Designing a nanobody against Pseudidiomarina arsenate reductase

The target, arsenate reductase from Pseudidiomarina: MVVNTSQPILYGIPNCDTVKKAERWLNQHGIAYSFHDIRKQPLSKEQWQALVTLVGSEAIINKRSTSWRGLSESEQQLASSEAVVNLLQLHPTLMKRPLVTPIAATKPETFVIGFKEAVWAQEFQTA

The starting nanobody: QVQLQESGGGLVQAGGSLRLSCAASGSISGNFIMGWYRQAPGKQRELVAVIVSKYTEYADSVKGRFTISRDNAKNTVYLQMDSLRPEDTAVYYCNAIDFLRPLLEYWGQGTQVTVSS

In silico complex, binder last:
């Protein structure tokens, strides 16, 4: 089984302050990871669906973003996971950043989203 | 490398049931998101159901009628389709995405489901 050589993927956008804080924290704690730039390497609809299913439609969306404020009232209802996936394809900056998954290669369902030091310390310690 | 093989499609009357299976070969041991998608003639491919670990999502049009499940020991994902309607007629595709490498997607060849009125 080769999964033990895989490392967490951090999904984000370079030059985002929260992403930079998260990367610093990961480096300081010796946690290896791969960075995935969701603008330069867009995810497919199916790949977005996988992340939305893992994280949850409400939890994955950054409602404080400029992209959120630009959405119509009907779009802001987040009526289905498919609707959320379609929005993320058009506006990847709607994703709450960063998303890191998996936390451990042997636990593929684990993730953290948005940098919160206390939460990350607990999740990476118990992983 | 993962290969996906669907089975269980066929012709069924409205109100009937079918169980689709998708057997995976290779290293598919829970690191993959598994899903079912369908494409009717003249329409775009659409989500039916997806399973990530213990979490599932369904298209609104199939909620309450379809159930996705996974047997990790057999490397197989299933779609139980109940209360079938003619609008469920489509080619059904199994999809797998390597959760550790989200740019690696695998698709089956598809299995035809035809629901007669």
């Amino acid at each position: 089984m080769v999964v033990n050589t895989s490392q967490p993927i951090l999904y984000g956008i370079p030059n985002c302050d929260t992403v930079k804080k998260a990367e610093r924290w990961l480096n300081q704690h010796g946690i290896a990871y791969s960075f995935h730039d969701i603008r330069k390497q867009p995810l497919s609809k199916e790949q977005w669906q996988a992340l939305v299913t893992l994280v949850g439609s409400e939890a994955i969306i950054n409602k404080r973003s400029t992209s959120w404020r630009g959405l119509s009232e009907s779009e802001q209802q987040l009526a289905s996971s498919e609707a959320v996936v379609n929005l993320l394809q058009l506006h990847p900056t709607l994703m709450k950043r960063p998303l890191v998954t998996p936390i451990a290669a042997t636990k593929p369902e684990t993730f953290v989203i948005g940098f919160k030091e206390a939460v990350w310390a607990q999740e990476f310690q118990t992983a | 490398q993962v290969q996906l093989q669907e089975s269980g499609g066929g012709l069924v009357q409205a109100g009937g049931s079918l169980r689709l299976s998708c057997a995976a070969s290779g290293s598919i041991s829970g690191n993959f998101i598994m899903g079912w998608y369908r494409q009717a003639p003249g329409k775009q491919r659409e989500l039916v159901a997806v399973i990530v670990s213990k979490y599932t999502e369904y298209a609104d049009s199939v909620k309450g009628r379809f159930t996705i499940s996974r047997d990790n020991a057999k490397n197989t994902v299933y779609l139980q389709m109940d209360s079938l309607r003619p609008e469920d007629t489509a080619v059904y595709y199994c999809n797998a995405i390597d959760f550790l490498r989200p740019l690696l997607e695998y698709w089956g060849q598809g299995t035809q489901v035809t629901v007669s009125s």

The site centres on a target helix bearing E46, Q47, Q49, A50, T53 and L54. Around it lie the strand residues I9 and H36, the loop residues S44, P102, P108 and E109, and the helical pair S81 and E82. The binder meets this surface with its three CDR loops and part of its framework.

All structures and binding effects here are computed, and none is measured. Numbering runs sequentially along each chain, without an antibody numbering scheme. Each round mutates the working design, meaning the best binder so far, and is compared with it.

Round 1. What is the expected binding outcome of E105→Y in CDR3? Result: Likely much impaired, so the mutation is dropped. Binder E105 hydrogen-bonds to target S44, though it also lies near the like-charged E46. With tyrosine, the binder cannot be placed reliably on the target. There are no new contacts to explain the loss, but a bulky, rigid ring may fit poorly here.

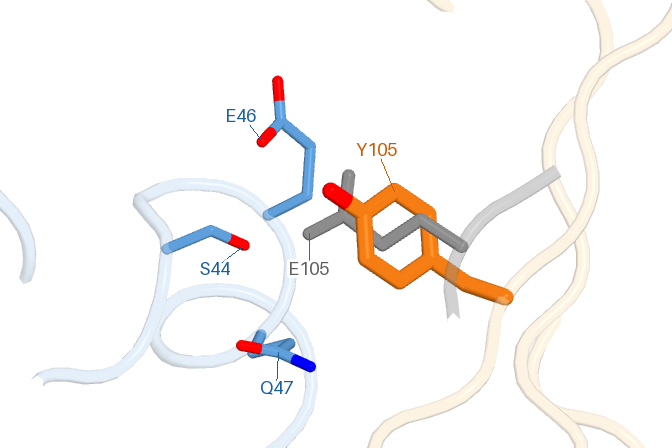
Binder E105→Y is shown near target S44, E46 and Q47, with the old side chain gray, the new one orange and target residues blue. In every panel, a dashed line is a polar contact in that particular model; only those that persist from model to model count as bonds in the text.

Round 2. Is predicted binding better after G30→F in CDR1 together with S53→K in CDR2? Result: No, it is worse, and neither mutation is kept. Binder G30 only grazes target P108, while S53 rests against E109. A lysine might seem a natural partner for that glutamate, yet the double mutant has no dependable binding position. This round alone cannot say which mutation is responsible.

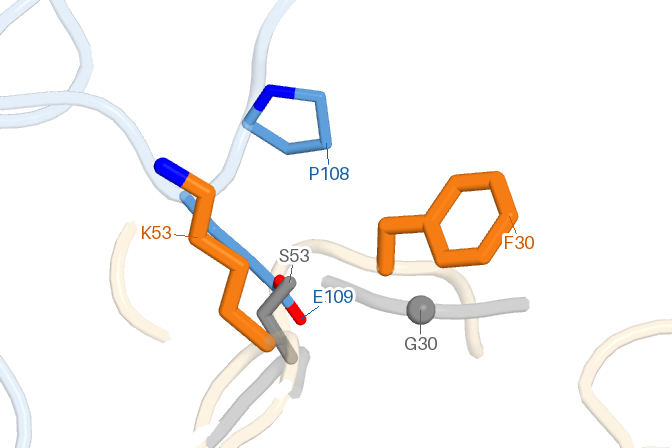
Binder G30→F and S53→K are shown with target P108 and E109.

Round 3. Is V52→P in CDR2, combined with L103→H in CDR3, likely to hurt the interaction? Result: Yes, it likely hurts a great deal, and both are discarded. Binder V52 lies against target T53 and L54, and L103 against H36. After the change, the modelled arrangement is uncertain. Proline may distort CDR2, and histidine may be too polar to replace leucine, but their effects cannot be separated.

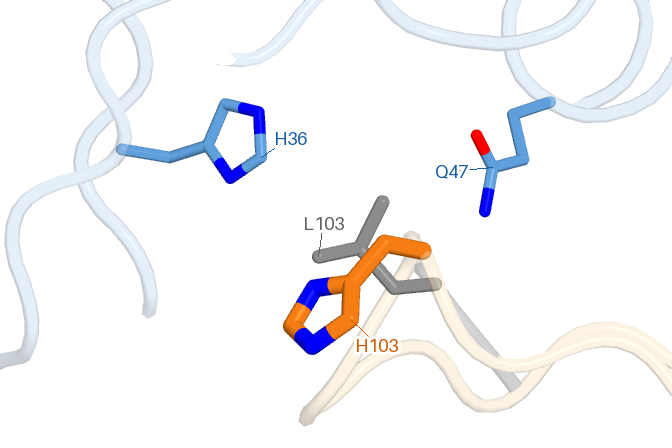
Binder L103→H is shown with target H36 and Q47.

Round 4. Does L104→D in CDR3 improve, impair or maintain binding? Result: It likely maintains it, and the working design keeps leucine. Either side chain only brushes target Q47. Swapping a hydrophobic residue for a charged one probably matters little because this position is hardly engaged.

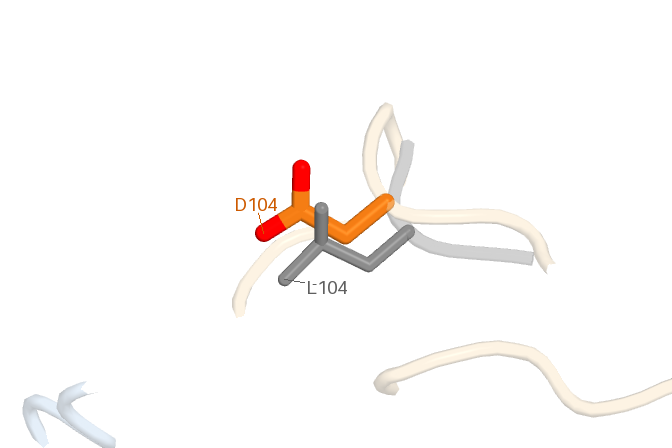
Binder L104→D is shown, with no target residue close enough to draw.

Round 5. Does I97→V in CDR3 reduce the binder's affinity? Result: No, predicted affinity seems steady, and isoleucine stays. Binder I97 sits against target E46 and Q47, whereas valine contacts A50 on the same helix. Valine is one carbon smaller but still branched and hydrophobic, which may be enough to fill the space.

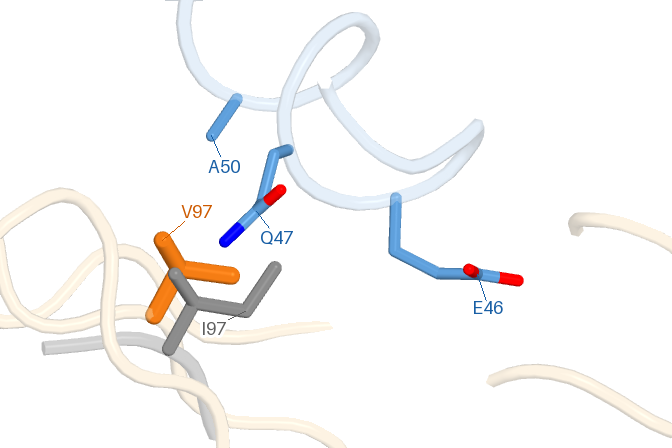
Binder I97→V is shown with target E46, Q47 and A50.

Round 6. What outcome is expected from G30→F alone? Result: Binding is likely comparable, so glycine remains. The binder's new phenylalanine turns a glancing touch on target P108 into real packing. Aromatic rings often sit well against proline, but this contact brings no evident gain. The loss in round 2 therefore points to S53→K, either by itself or in combination.

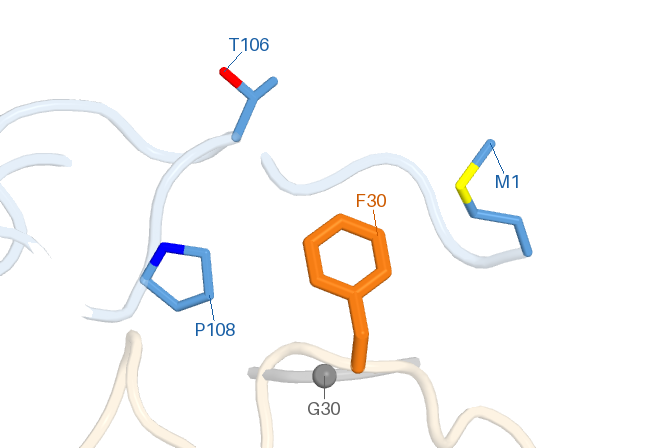
Binder G30→F is shown with target M1, T106 and P108.

Round 7. Is predicted binding better after L103→M in CDR3? Result: Better, yes, and M103 joins the working design. Like the leucine before it, the binder's methionine lies against target H36. The partner is unchanged, so the gain may come from fit: a flexible, unbranched chain with a polarizable sulfur can settle closely against a histidine ring.

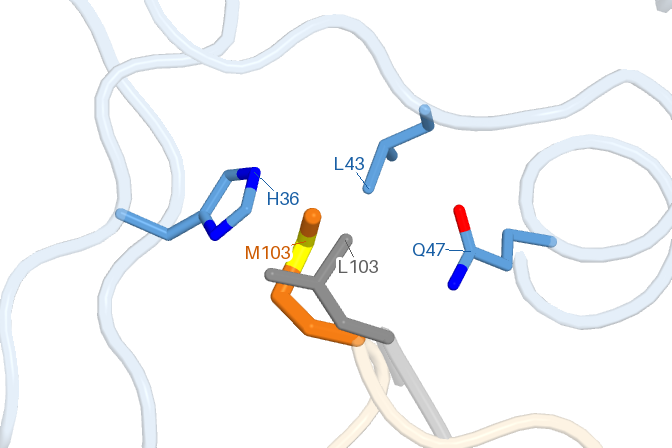
Binder L103→M is shown with target H36, L43 and Q47.

Round 8. Is I97→G likely to hurt the interaction? Result: Yes, the predicted damage is large, and isoleucine is retained. Glycine removes the side chain that meets target E46 and Q47, and the binder no longer has a well-defined position. Since valine is tolerated, the likely problem is an empty space against the helix, a looser CDR3 backbone, or both.

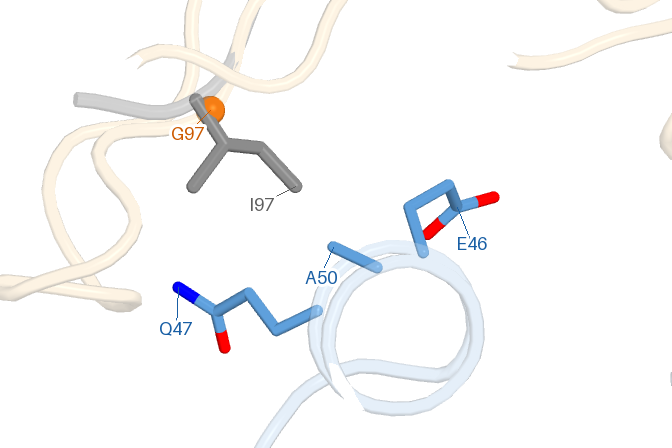
Binder I97→G, laid onto the earlier design's pose, is shown with target E46, Q47 and A50.

Round 9. Does Y55→K in CDR2 improve, impair or maintain binding? Result: It likely improves it, and K55 is carried forward. Binder Y55 makes only faint contact with target T53. Lysine lies along L54 and hydrogen-bonds to its backbone. Its long chain offers a nonpolar surface, while its amino group can donate to a backbone carbonyl, a combination that plausibly accounts for the gain.

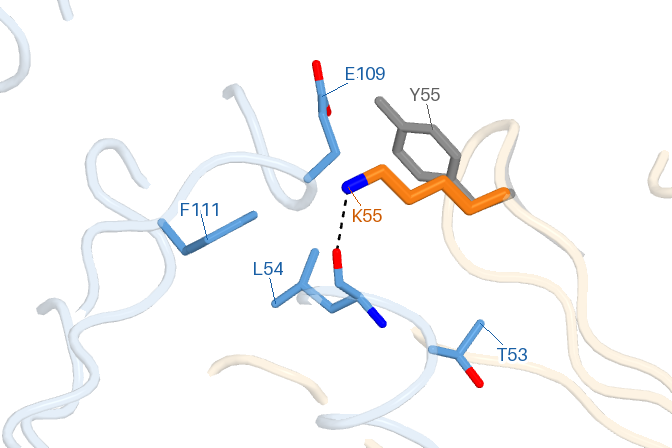
Binder Y55→K is shown with target T53, L54, E109 and F111.

Round 10. Does P102→L in CDR3 reduce affinity? Result: No, predicted affinity seems unchanged, and proline stays. Binder P102 contacts target I9. Leucine instead reaches Y11 and L51, with a backbone hydrogen bond to Q47, while binder L100 loses its contact with target T5. The gains and losses may cancel, leaving either nonpolar residue acceptable.

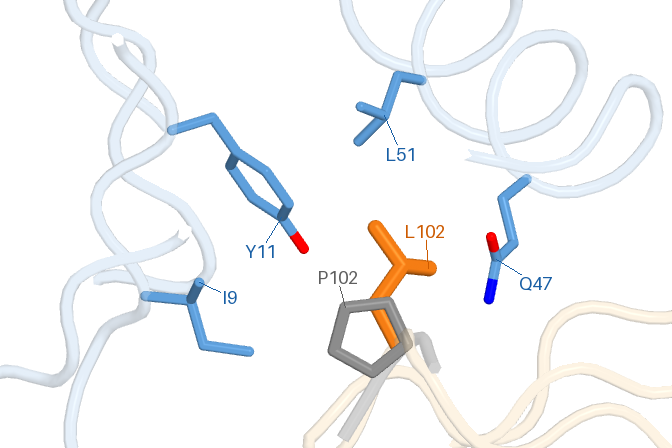
Binder P102→L is shown with target I9, Y11, Q47 and L51.

Round 11. What binding outcome is expected from I97→H? Result: Likely strongly impaired, so histidine is not adopted. It still lies against target E46 and Q47, and binder L100 even gains a contact with target S6, so the contacts do not explain the drop. Taken with the valine and glycine results, this suggests that the position needs a compact aliphatic side chain, which a flat, polar ring cannot replace.

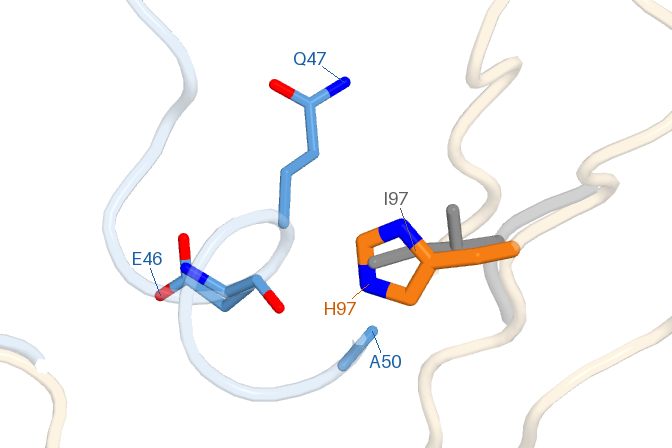
Binder I97→H is shown with target E46, Q47 and A50.

Round 12. Is predicted binding better after E57→D in CDR2 together with R101→N in CDR3? Result: Yes, it is better, and both enter the working design. Binder E57 touches target T53 and S81 and hydrogen-bonds to S81. The shorter aspartate stays against T53 and hydrogen-bonds to it instead. Binder R101 contacts target V3, whereas asparagine finds no lasting partner, and binder L100 picks up target S6. The shifted hydrogen bond may help, as may shedding a long, charged arginine, but neither mutation can be credited alone.

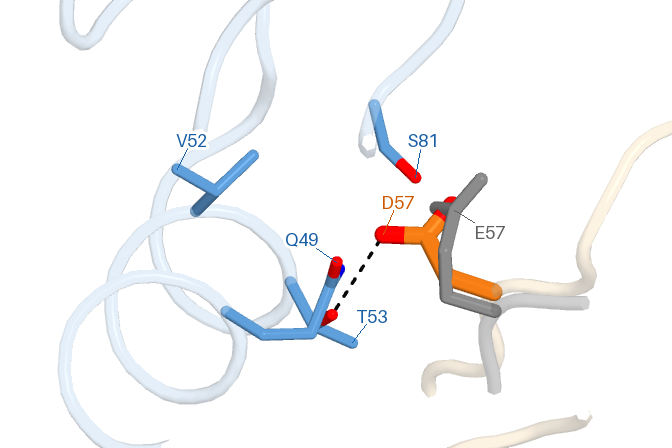
Binder E57→D is shown with target Q49, V52, T53 and S81.

Round 13. Is L104→D likely to hurt the interaction in this updated design? Result: No, it probably stays the same, and leucine is kept. Neither residue holds a consistent contact with the target, so the change in charge has little to act on.

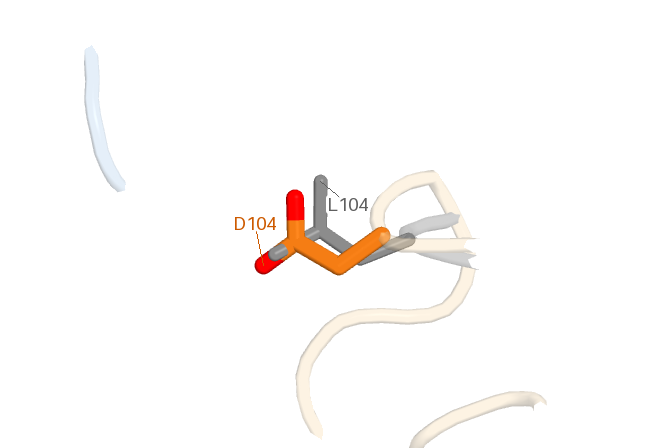
Binder L104→D is shown without target residues, as none lies near enough.

Round 14. Does S53→G in CDR2 improve, impair or maintain binding? Result: It likely maintains it, and serine remains. Binder S53 rests against target E109, while glycine only skims P108 and E109. Binder L100 also loses its contact with target A105. The serine side chain thus seems dispensable. Together with round 2, this hints that the position accepts small residues more readily than a long one.

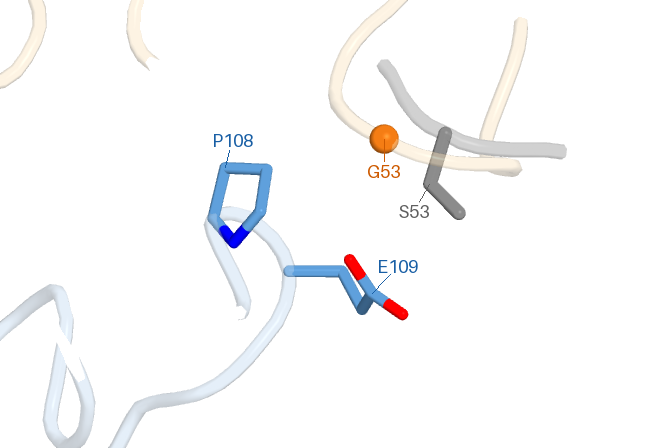
Binder S53→G is shown with target P108 and E109.

Round 15. Does E105→I reduce affinity? Result: No, predicted affinity holds about level, and glutamate stays. The binder's isoleucine keeps the contact with target Q47, gives up the hydrogen bond to S44 and removes the like charge beside E46. Those last two effects may offset each other. Because the hydrogen bond can be spared, the loss with tyrosine in round 1 more likely reflects its size or shape.

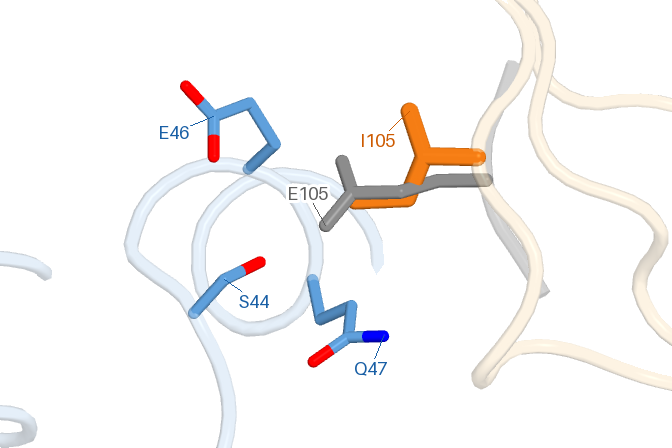
Binder E105→I is shown with target S44, E46 and Q47.

Round 16. What is the expected outcome of I33→A in CDR1? Result: Binding is likely improved, and A33 becomes part of the working design. Alanine still meets target A50, as isoleucine does, and binder D57 gains a contact with target S81. The smaller side chain may let the binder settle more snugly against the helix.

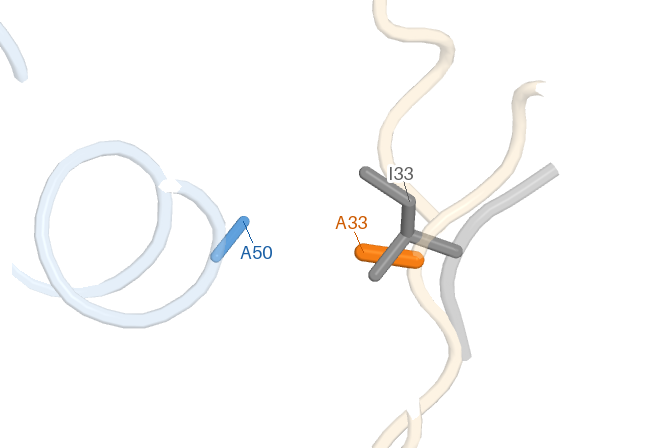
Binder I33→A is shown with target A50.

Round 17. With A33 in place, is predicted binding better after L104→D? Result: Not better, but about the same, so leucine stays. Once again neither side chain maintains contact with the target, which suggests that this position contributes little to the interface.

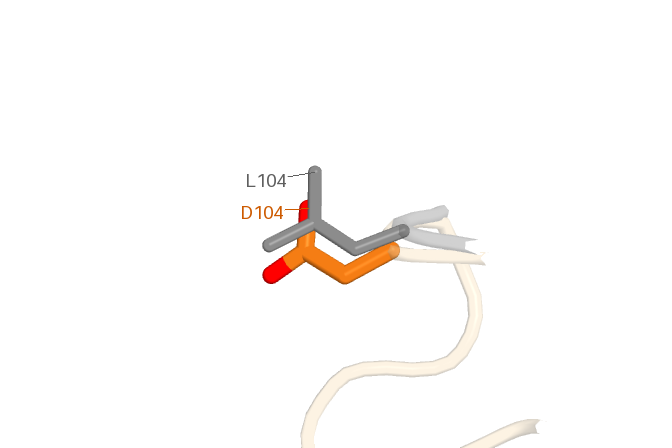
Binder L104→D is shown on its own, with the target too distant to draw.

The best design overall is the one from round 16, carrying I33→A, Y55→K, E57→D, R101→N and L103→M. It is predicted to bind far better than the starting nanobody, and its interface is modelled with confidence.

Its sequence: QVQLQESGGGLVQAGGSLRLSCAASGSISGNFAMGWYRQAPGKQRELVAVIVSKKTDYADSVKGRFTISRDNAKNTVYLQMDSLRPEDTAVYYCNAIDFLNPMLEYWGQGTQVTVSS

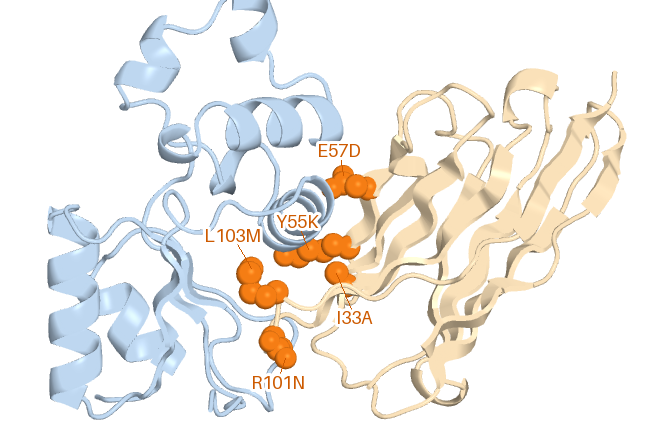
The whole final complex is shown with the target pale blue, the binder pale orange and the side chains that differ from the start as orange spheres.

What does this target want from a binder? The predictions favor a close fit along the helix from E46 to L54, with a compact aliphatic residue, isoleucine or valine, at binder position 97 and a small alanine at 33. Binder V50, V52 and F99 also cover this helix, while framework Y37 and W107 meet target E46 and framework L47 meets Q49 and E82, although none of these is tested alone.

Around that core, the predictions favor methionine at binder position 103 against target H36, and lysine at 55 to reach the backbone of target L54. Binder D57, hydrogen-bonded to target T53, is favored as a pair with N101. Binder positions 30, 53, 102, 104 and 105 each accept at least one substitution without a predicted gain.

The changes to avoid, on these predictions, are glycine or histidine at binder position 97, tyrosine at 105, V52→P with L103→H, and probably lysine at 53. A new contact or a seemingly complementary charge does not ensure better predicted binding here, and the fit of the side chain appears to matter more.